Researcher: The target is a glutaredoxin-like protein of the TM0996/MTH895 family, from Bacteroidales, and the binder is an antibody Fv.

Target sequence: MEIKVLGAGCAKCKTTYDLIQKVIDEHHLDVTLTKVEDIMEMLQYNIMATPAIVIDGVVRLKGYVPSTAEIEKLLGL

Starting design: VH: EVQLVQSGAEVKKPGSSVKVSCKASGYTFTSYDIHWVRQAPGQGLEWIGEIYHTPIPDKYNQKFKDRATLTVDKSTSTAYMELSSLRSEDTAVYYCARPLNPDNERLLGVWGQGTLVTVSS VL: DIQMTQSPSSVSASVGDRVTITCKASQSIDDEVAWYQQKPGKSPKLLIYKASNLQSGVPSRFSDSGSGTDFTLTISSLQPEDFATYFCQQDFGRHPTFGGGTKVEIK

Predicted starting complex, target first:
């Protein structure tokens, strides 16, 4: 499973990344978490609103900080 | 000039459905998602949901997810909100709204004029 | 869902008064708050967001402050056109939620 957090330098983006990393660590998940700040890569998903979460190439949400419960659900927990 | 123009007021009976339209003009319709918000008389604002132009799941307030259906017609630049199983507490002004910027989709900078839906027996 | 508790529900004030409206979030939302003005019979109008980001045409007498859970909107010297209802909104969580509103009335 590969998870990308799209967004450059925004507070909501940092918070989102940190929350996902925390859930990964707490559950000892074998998941690749990547922060995407390249605007050309973000544009290939046709997304301007950040943070955005892409899981295995599929955009799952954009424009808000997910709750811990939402993150757990996205991760199959 | 960026505009959202909504359909006219409606009077409905309990148990029926309503479909409110929101025609967009003055901008690239597919660059901005459309939000729907309602306001009961004398009350605050309540978010119903948003519809994405990108292939991600539409987002609804859980309160409405079983009764609300949000759609778009890209060929006419028109968004629709349908609310079913109407009851008297659904009496409200229904607004469509667009974000101020594409990169902050939750700051609602452009609003339609509102559509009064009255549900009475 | 993130609840926004707005107070007061109404305030009576005179032209020239300083008016302060507060919102409290049910969890930390960093600085992700916006404020709307609504006049009777009109749609809400985005007023200000994230401290000093005034919407075009909004007078400088409007300011906001706060971080975490406690937020304020201040009108430094109330004008006749400022009699309206004001709403806060969080722009942090899964879906936006609004405060209950504060009606600013002429005294």
């Amino acid at each position: 499973m590969e998870i990308k957090v799209l967004g450059a330098g925004c507070a909501k983006c940092k918070t989102t990344y940190d929350l996902i990393q925390k859930v990964i660590d707490e559950h000892h998940l074998d998941v690749t978490l990547t922060k995407v700040e390249d605007i050309m890569e973000m544009l290939q998903y046709n997304i301007m609103a950040t943070p955005a979460i892409v899981i295995d190439g599929v955009v799952r949400l954009k424009g808000y900080v997910p709750s811990t419960a939402e993150i757990e659900k996205l991760l199959g927990l | 000039e960026v505009q959202l123009v909504q359909s006219g007021a409606e009077v409905k009976k309990p148990g029926s459905s309503v479909k409110v339209s929101c025609k967009a003009s003055g901008y690239t319709f597919t660059s901005y998602d459309i939000h729907w918000v309602r306001q009961a008389p004398g009350q605050g604002l309540e978010w119903i949901g948003e519809i994405y132009h990108t292939p991600i799941p539409d987002k609804y307030n859980q309160k409405f997810k079983d009764r609300a259906t949000l759609t778009v017609d890209k060929s006419t630049s028109t968004a629709y909100m349908e609310l079913s199983s109407l009851r008297s507490e659904d009496t409200a002004v229904y607004y469509c709204a667009r974000p101020l910027n594409p990169d902050n989709e939750r700051l609602l900078g452009v609003w339609g004029q509102g559509t009064l839906v009255t549900v009475s027996s | 869902d993130i609840q926004m508790t707005q107070s007061p529900s109404s305030v009576s004030a005179s032209v020239g008064d300083r008016v302060t409206i507060t919102c409290k979030a049910s969890q930390s939302i960093d600085d992700e708050v916006a404020w709307y003005q609504q006049k009777p019979g009109k749609s809400p109008k985005l007023l200000i967001y994230k401290a000093s980001n005034l919407q075009s045409g909004v007078p400088s007498r409007f300011s906001d402050s706060g971080s975490g859970t406690d937020f304020t909107l201040t009108i430094s010297s109330l004008q006749p056109e400022d009699f309206a209802t004001y709403f806060c909104q969080q722009d942090f969580g899964r879906h936006p939620t609004f405060g209950g509103g504060t009606k600013v009335e002429i005294k």

Where is the site?

Modeller: It spans a helix bearing Lys12, loop residues Met48 and Ala49, the strand and loop from Val59 to Val65, and helical Glu70. Binder residues carry HC or LC for heavy or light chain; unmarked residues are the target's. Numbering is sequential along each chain. All structures and outcomes here are computed predictions, not measurements.

Researcher: HC Asp33, in CDR-H1, forms a salt bridge with Lys62. Does HC D33L improve binding?

Modeller: No, predicted binding is worse, so the start remains the working design. No reliable pose emerges, but leucine cannot pair with lysine's charge, which is the likely cost.

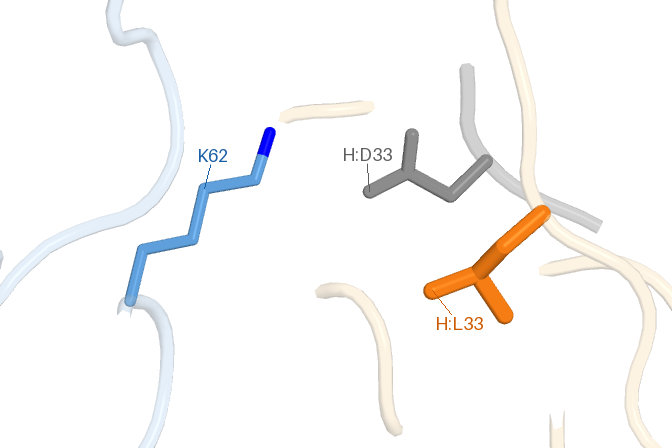
HC D33L beside target Lys62, with the old side chain gray, the new one orange and target residues blue. In every panel, a dashed line is a polar contact in that particular model; some don't hold up in repeat predictions, and the text doesn't count them.

Researcher: HC Pro55 in CDR-H2 grazes Val59, and HC Pro102 in CDR-H3 rests on Met48. Does HC P55L/P102Y bind more poorly, as my colleague thinks?

Modeller: Yes, it is predicted to bind far more poorly, and both prolines stay. The binder cannot be placed with confidence. Replacing a proline may reshape either loop, but this step cannot separate the edits.

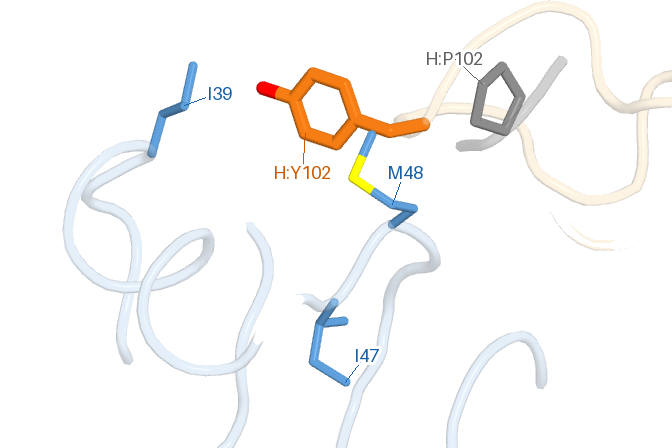
HC P102Y with target Ile39, Ile47 and Met48.

Researcher: LC Arg94, in CDR-L3, lies against Tyr64 and forms a salt bridge with Glu70. Should LC R94L go into affinity maturation?

Modeller: It is optional; predicted binding seems unaffected, and arginine stays. Leucine keeps the Tyr64 contact and loses Glu70, suggesting that this charge pair adds little.

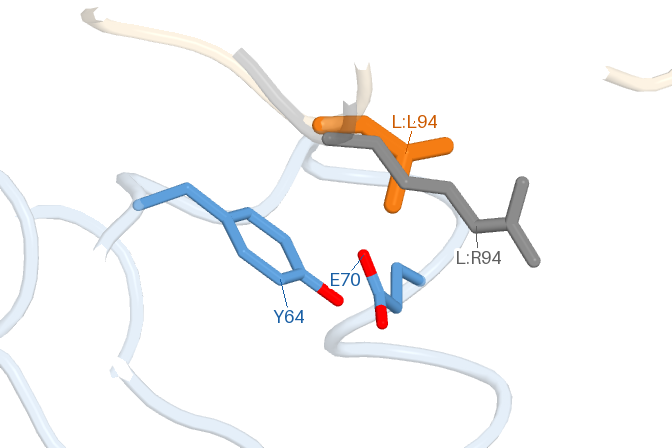
LC R94L with target Tyr64 and Glu70.

Researcher: LC Phe92, in CDR-L3, touches Val65, and their backbones share a hydrogen bond. Would LC F92W hurt the binder's grip?

Modeller: No, it is predicted to improve it, and it joins the working design. Tryptophan keeps both Val65 interactions and also reaches Ala11, Lys12 and Thr15, while LC Asp30 gains contact with Ala11. The larger ring probably helps by spanning the space between the target's loop and helix.

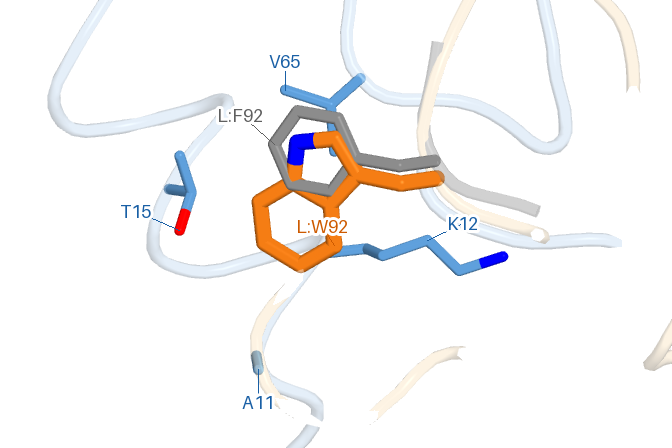
LC F92W with target Ala11, Lys12, Thr15 and Val65.

Researcher: HC Pro102 sits against Met48. After HC P102F alone, is binding more or less avid?

Modeller: Less avid, by prediction, so proline stays. Phenylalanine still meets Met48, so the contacts don't explain the loss. Proline's compact ring may hold the loop in a useful shape.

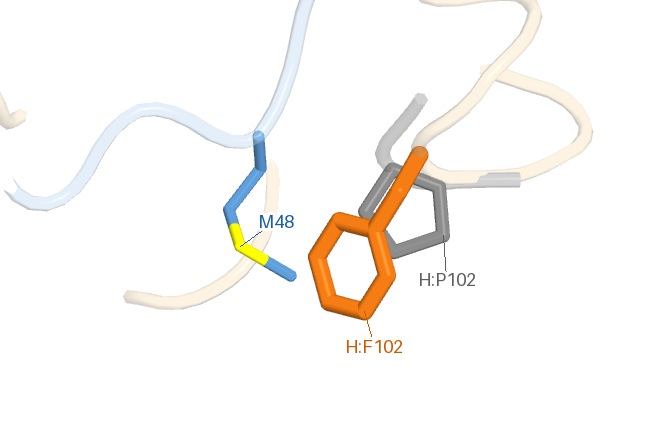
HC P102F with target Met48.

Researcher: Next door in CDR-H3, HC Asp103 only brushes Met48, Ala49 and Thr50. Does HC D103E make the binder less effective?

Modeller: No, it is predicted to bind more effectively, and the edit is carried forward. Glutamate settles against Met48. Its extra methylene plausibly supplies the reach while preserving the charge.

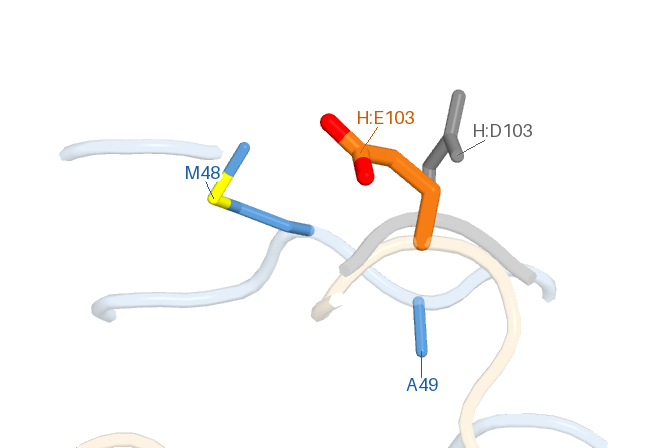
HC D103E with target Met48 and Ala49.

Researcher: HC Pro102 now shares Met48 with that glutamate. Does HC P102W make binding better?

Modeller: No, computed binding is far worse, and the edit is dropped. Tryptophan finds no stable contact, HC Glu103 loses Met48, and HC Glu105 no longer packs against Lys62, although LC Arg94 gains a salt bridge to Glu70. The bulky ring probably disturbs how CDR-H3 sits.

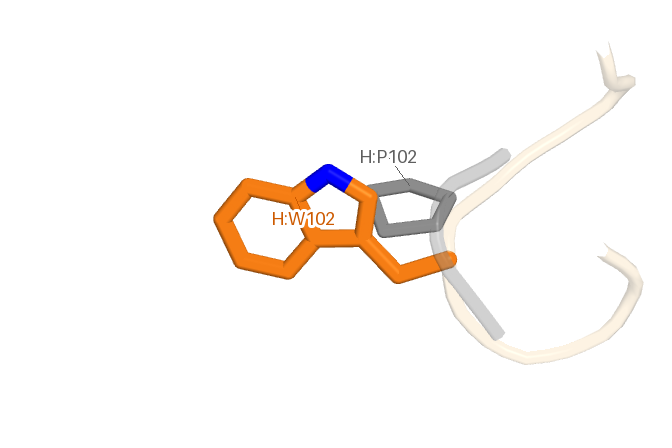
HC P102W, with the old binder laid onto the new pose and no target residue close enough to draw.

Researcher: In the current working design, LC Arg94 leans on Tyr64 without the Glu70 bridge. My colleague expects LC R94L to bind more poorly here. Do you agree?

Modeller: No, predicted binding is comparable, and arginine remains. Leucine again covers Tyr64, so a nonpolar surface seems sufficient. LC Asp91 loses its salt bridge to Lys12 at no evident net cost.

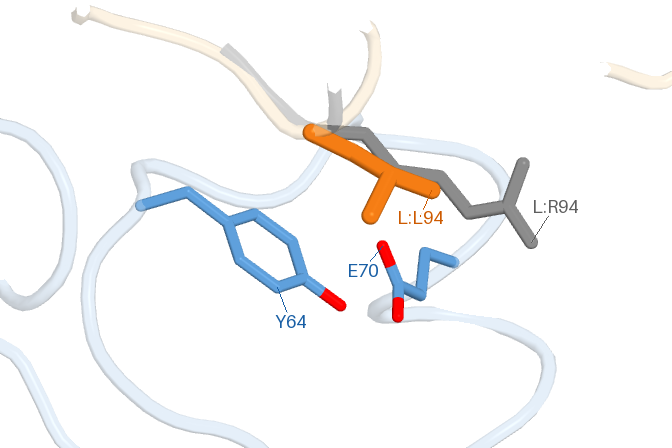
LC R94L beside target Tyr64 and Glu70.

Researcher: HC Tyr52, in CDR-H2, lies against Lys62. Does HC Y52H belong in the maturation round?

Modeller: It is optional; modelled binding seems unchanged, so tyrosine stays. Histidine makes no lasting target contact, which suggests that the tyrosine's packing contributes little.

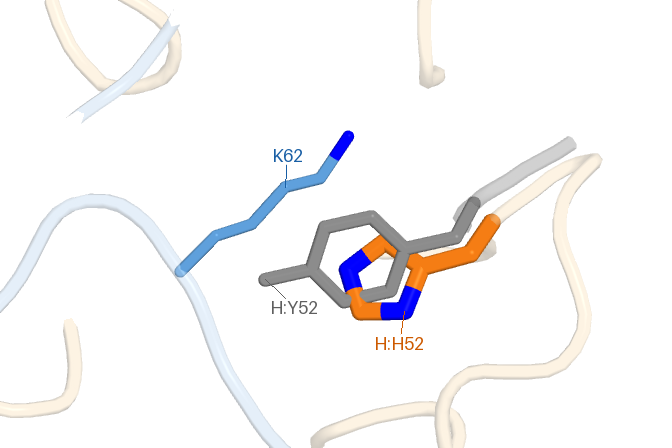
HC Y52H with target Lys62.

Researcher: In CDR-L3, LC Asp91 holds Lys12 through a salt bridge and a backbone hydrogen bond, while LC Arg94 touches Tyr64. Would LC D91Y/R94K hurt the grip?

Modeller: Yes, it is expected to weaken binding, and neither edit is kept. The new tyrosine only skims Lys12, while the new lysine keeps Tyr64 and pairs with Glu70. HC Ile56 loses Val59, HC Glu103 loses Met48, and HC Arg106 trades Tyr64 for a hydrogen bond to the Lys62 backbone. Loosening the hold on Lys12 may shift the whole interface, though neither edit is tested alone.

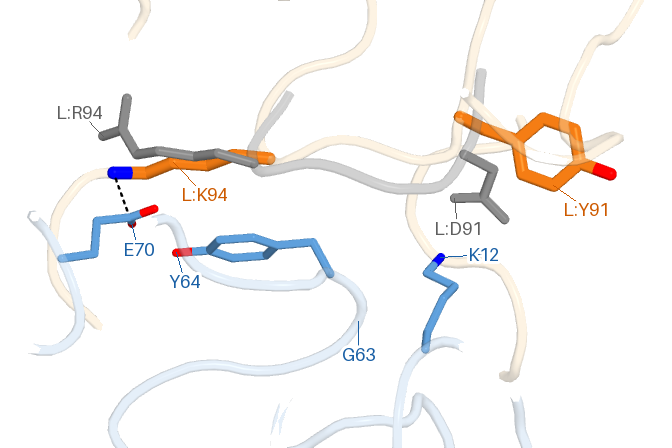
LC D91Y/R94K with target Lys12, Gly63, Tyr64 and Glu70.

Researcher: HC Ile56, in CDR-H2, contacts Val59 and Lys62 on the strand. Is binding tighter or looser after HC I56V?

Modeller: Apparently neither in the predictions, and isoleucine stays. Valine, one carbon smaller, keeps Val59 but gives up Lys62, so that extra reach seems dispensable.

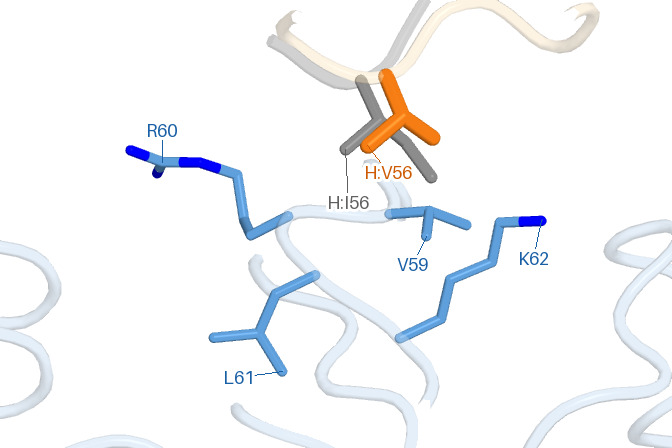
HC I56V with target Val59, Arg60, Leu61 and Lys62.

Researcher: HC Pro55 has only its glancing contact with Val59. Does HC P55R make the binder less effective?

Modeller: No, it is modelled as about equally effective, and the working design stands. Arginine finds no steady partner, probably because this position lies at the rim of the interface.

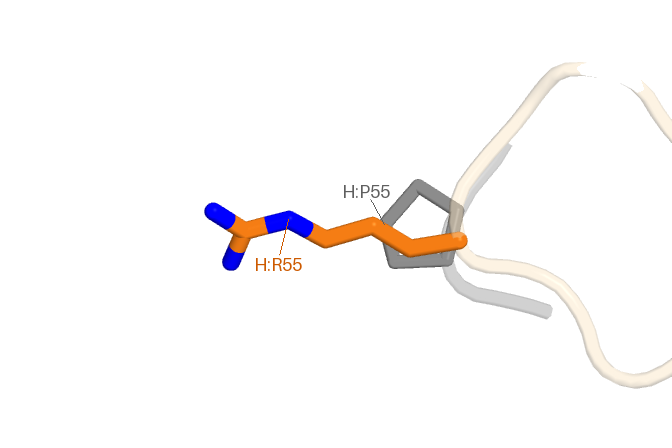
HC P55R, with no target residue near enough to draw.

Researcher: LC Glu32, in CDR-L1, lies along Lys12 and pairs with its charge. Does LC E32Q improve binding?

Modeller: No, predicted binding stays about the same, and glutamate is retained. Glutamine preserves the packing without the salt bridge. Shape may matter more than charge here, perhaps because LC Asp91 also engages Lys12.

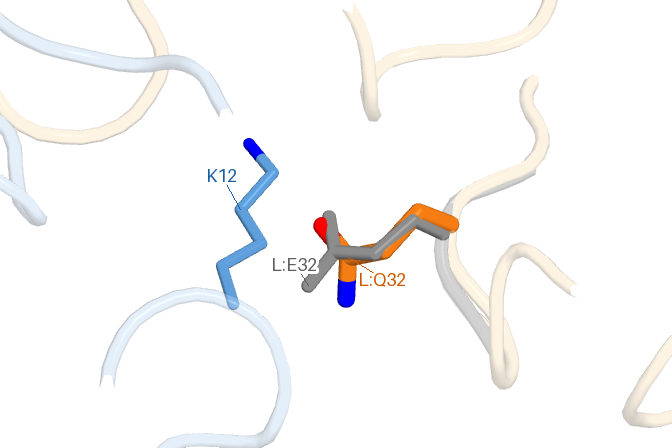
LC E32Q with target Lys12.

Researcher: HC Asn104 in CDR-H3 has no stable target contact, and LC Gly93 in CDR-L3 just brushes Tyr64 and Val65. Is HC N104D/LC G93S a poorer binder, as my colleague suspects?

Modeller: No, it is predicted to bind more strongly, and both edits enter the working design. Aspartate still lacks a steady contact and serine only brushes the same pair, so their own contacts don't explain the gain. LC Arg94 does regain its Glu70 bridge. Serine might stiffen its loop, or aspartate might suit the site's lysines, but neither can be credited separately.

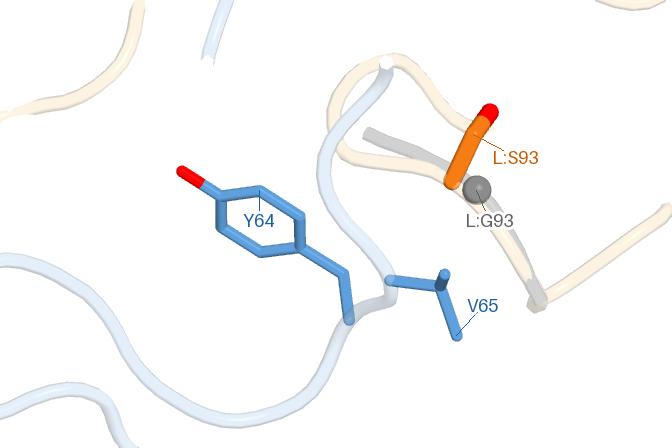
LC G93S with target Tyr64 and Val65.

Researcher: LC Trp92 now touches Lys12, Thr15 and Val65, with the backbone bond to Val65 intact. Should the reversal, LC W92F, go into maturation?

Modeller: No, it seems to undermine predicted binding, so tryptophan stays. Phenylalanine retains both Val65 interactions but loses the helix, supporting the idea that the larger ring's reach is what helps.

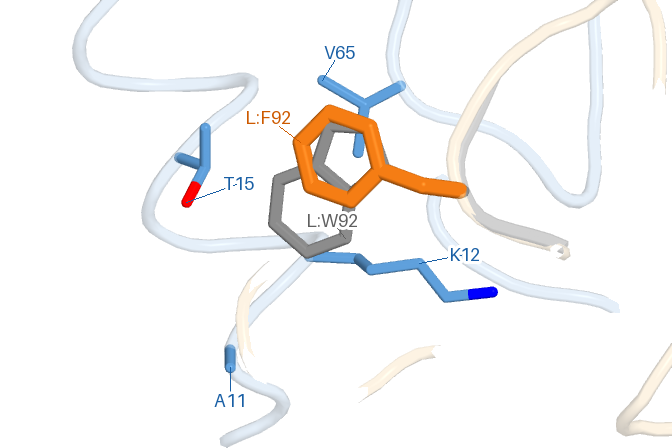
LC W92F with target Ala11, Lys12, Thr15 and Val65.

Researcher: HC Arg106, in CDR-H3, rests against Tyr64. Would HC R106L weaken the grip?

Modeller: No, binding is expected to hold steady, and arginine remains. Leucine scarcely reaches Gly63 and Tyr64. The lost packing may be redundant, since HC Lys59 and LC Arg94 also meet Tyr64.

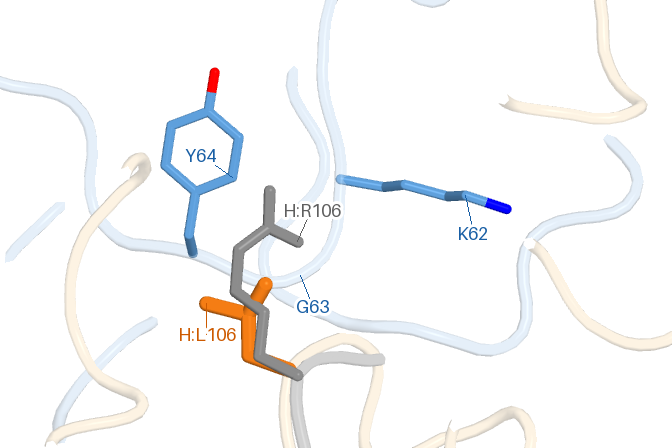
HC R106L with target Lys62, Gly63 and Tyr64.

Researcher: HC Tyr52 contacts Lys62, and LC Trp92 spans Lys12, Thr15 and Val65. After HC Y52E/LC W92N, is binding more or less avid?

Modeller: Far less avid, the prediction suggests, and both edits are dropped. There is no dependable pose to inspect. Losing the large ring is a plausible cause, given the phenylalanine result, but the glutamate may contribute too.

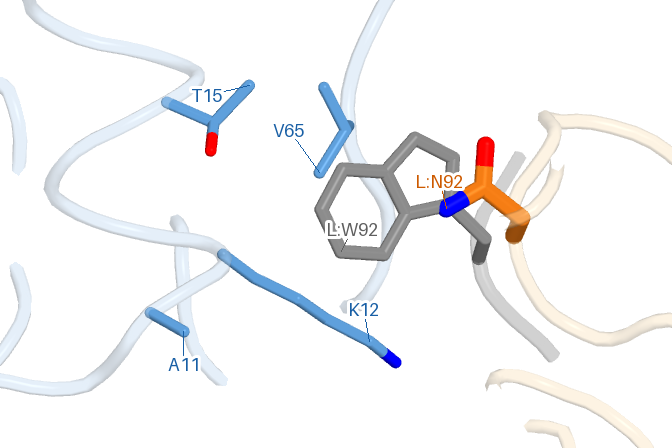
LC W92N with target Ala11, Lys12, Thr15 and Val65.

Researcher: LC Arg94 currently touches Tyr64 and Glu70, with a salt bridge to the latter. Does LC R94V render the binder less effective?

Modeller: No, it is about equally effective by prediction, so arginine stays. Valine keeps only Tyr64, as leucine does, again implying that the Glu70 bridge is optional.

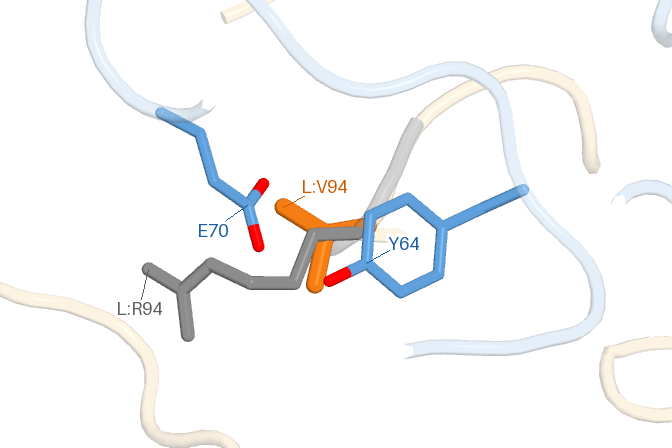
LC R94V with target Tyr64 and Glu70.

Researcher: Which design is best overall?

Modeller: The one carrying HC D103E/N104D and LC F92W/G93S. It is predicted to bind far better than the start, with a confidently modelled interface.

Final design: VH: EVQLVQSGAEVKKPGSSVKVSCKASGYTFTSYDIHWVRQAPGQGLEWIGEIYHTPIPDKYNQKFKDRATLTVDKSTSTAYMELSSLRSEDTAVYYCARPLNPEDERLLGVWGQGTLVTVSS VL: DIQMTQSPSSVSASVGDRVTITCKASQSIDDEVAWYQQKPGKSPKLLIYKASNLQSGVPSRFSDSGSGTDFTLTISSLQPEDFATYFCQQDWSRHPTFGGGTKVEIK

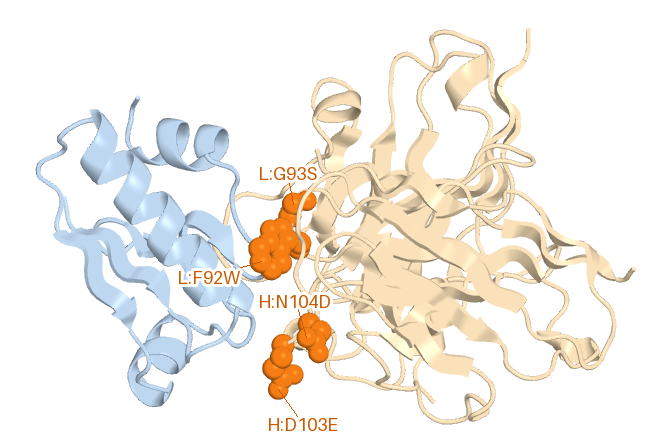
The whole final complex, with the target pale blue, the binder pale orange and side chains that differ from the start as orange spheres.

Researcher: What does this target want from a binder?

Modeller: The predictions favor a large aromatic at LC position 92, where tryptophan links Val65 to the helix at Lys12 and Thr15. Against Met48, they favor HC Pro102 followed by the longer acid, HC Glu103. The two lysines are met by acidic residues: HC Asp33 and HC Glu105 at Lys62, and LC Glu32 and LC Asp91 at Lys12. The case for keeping the acid is clearest for HC Asp33, whereas LC Glu32 can become glutamine. HC Asp104 and LC Ser93 are favored as a pair, for uncertain reasons.

LC position 94 accepts arginine, leucine or valine against Tyr64, and HC positions 52, 55, 56 and 106 tolerate the single edits tried without gaining from them. The predictions argue against aromatics at HC position 102, leucine at HC position 33, smaller side chains at LC position 92, and the combination LC D91Y/R94K.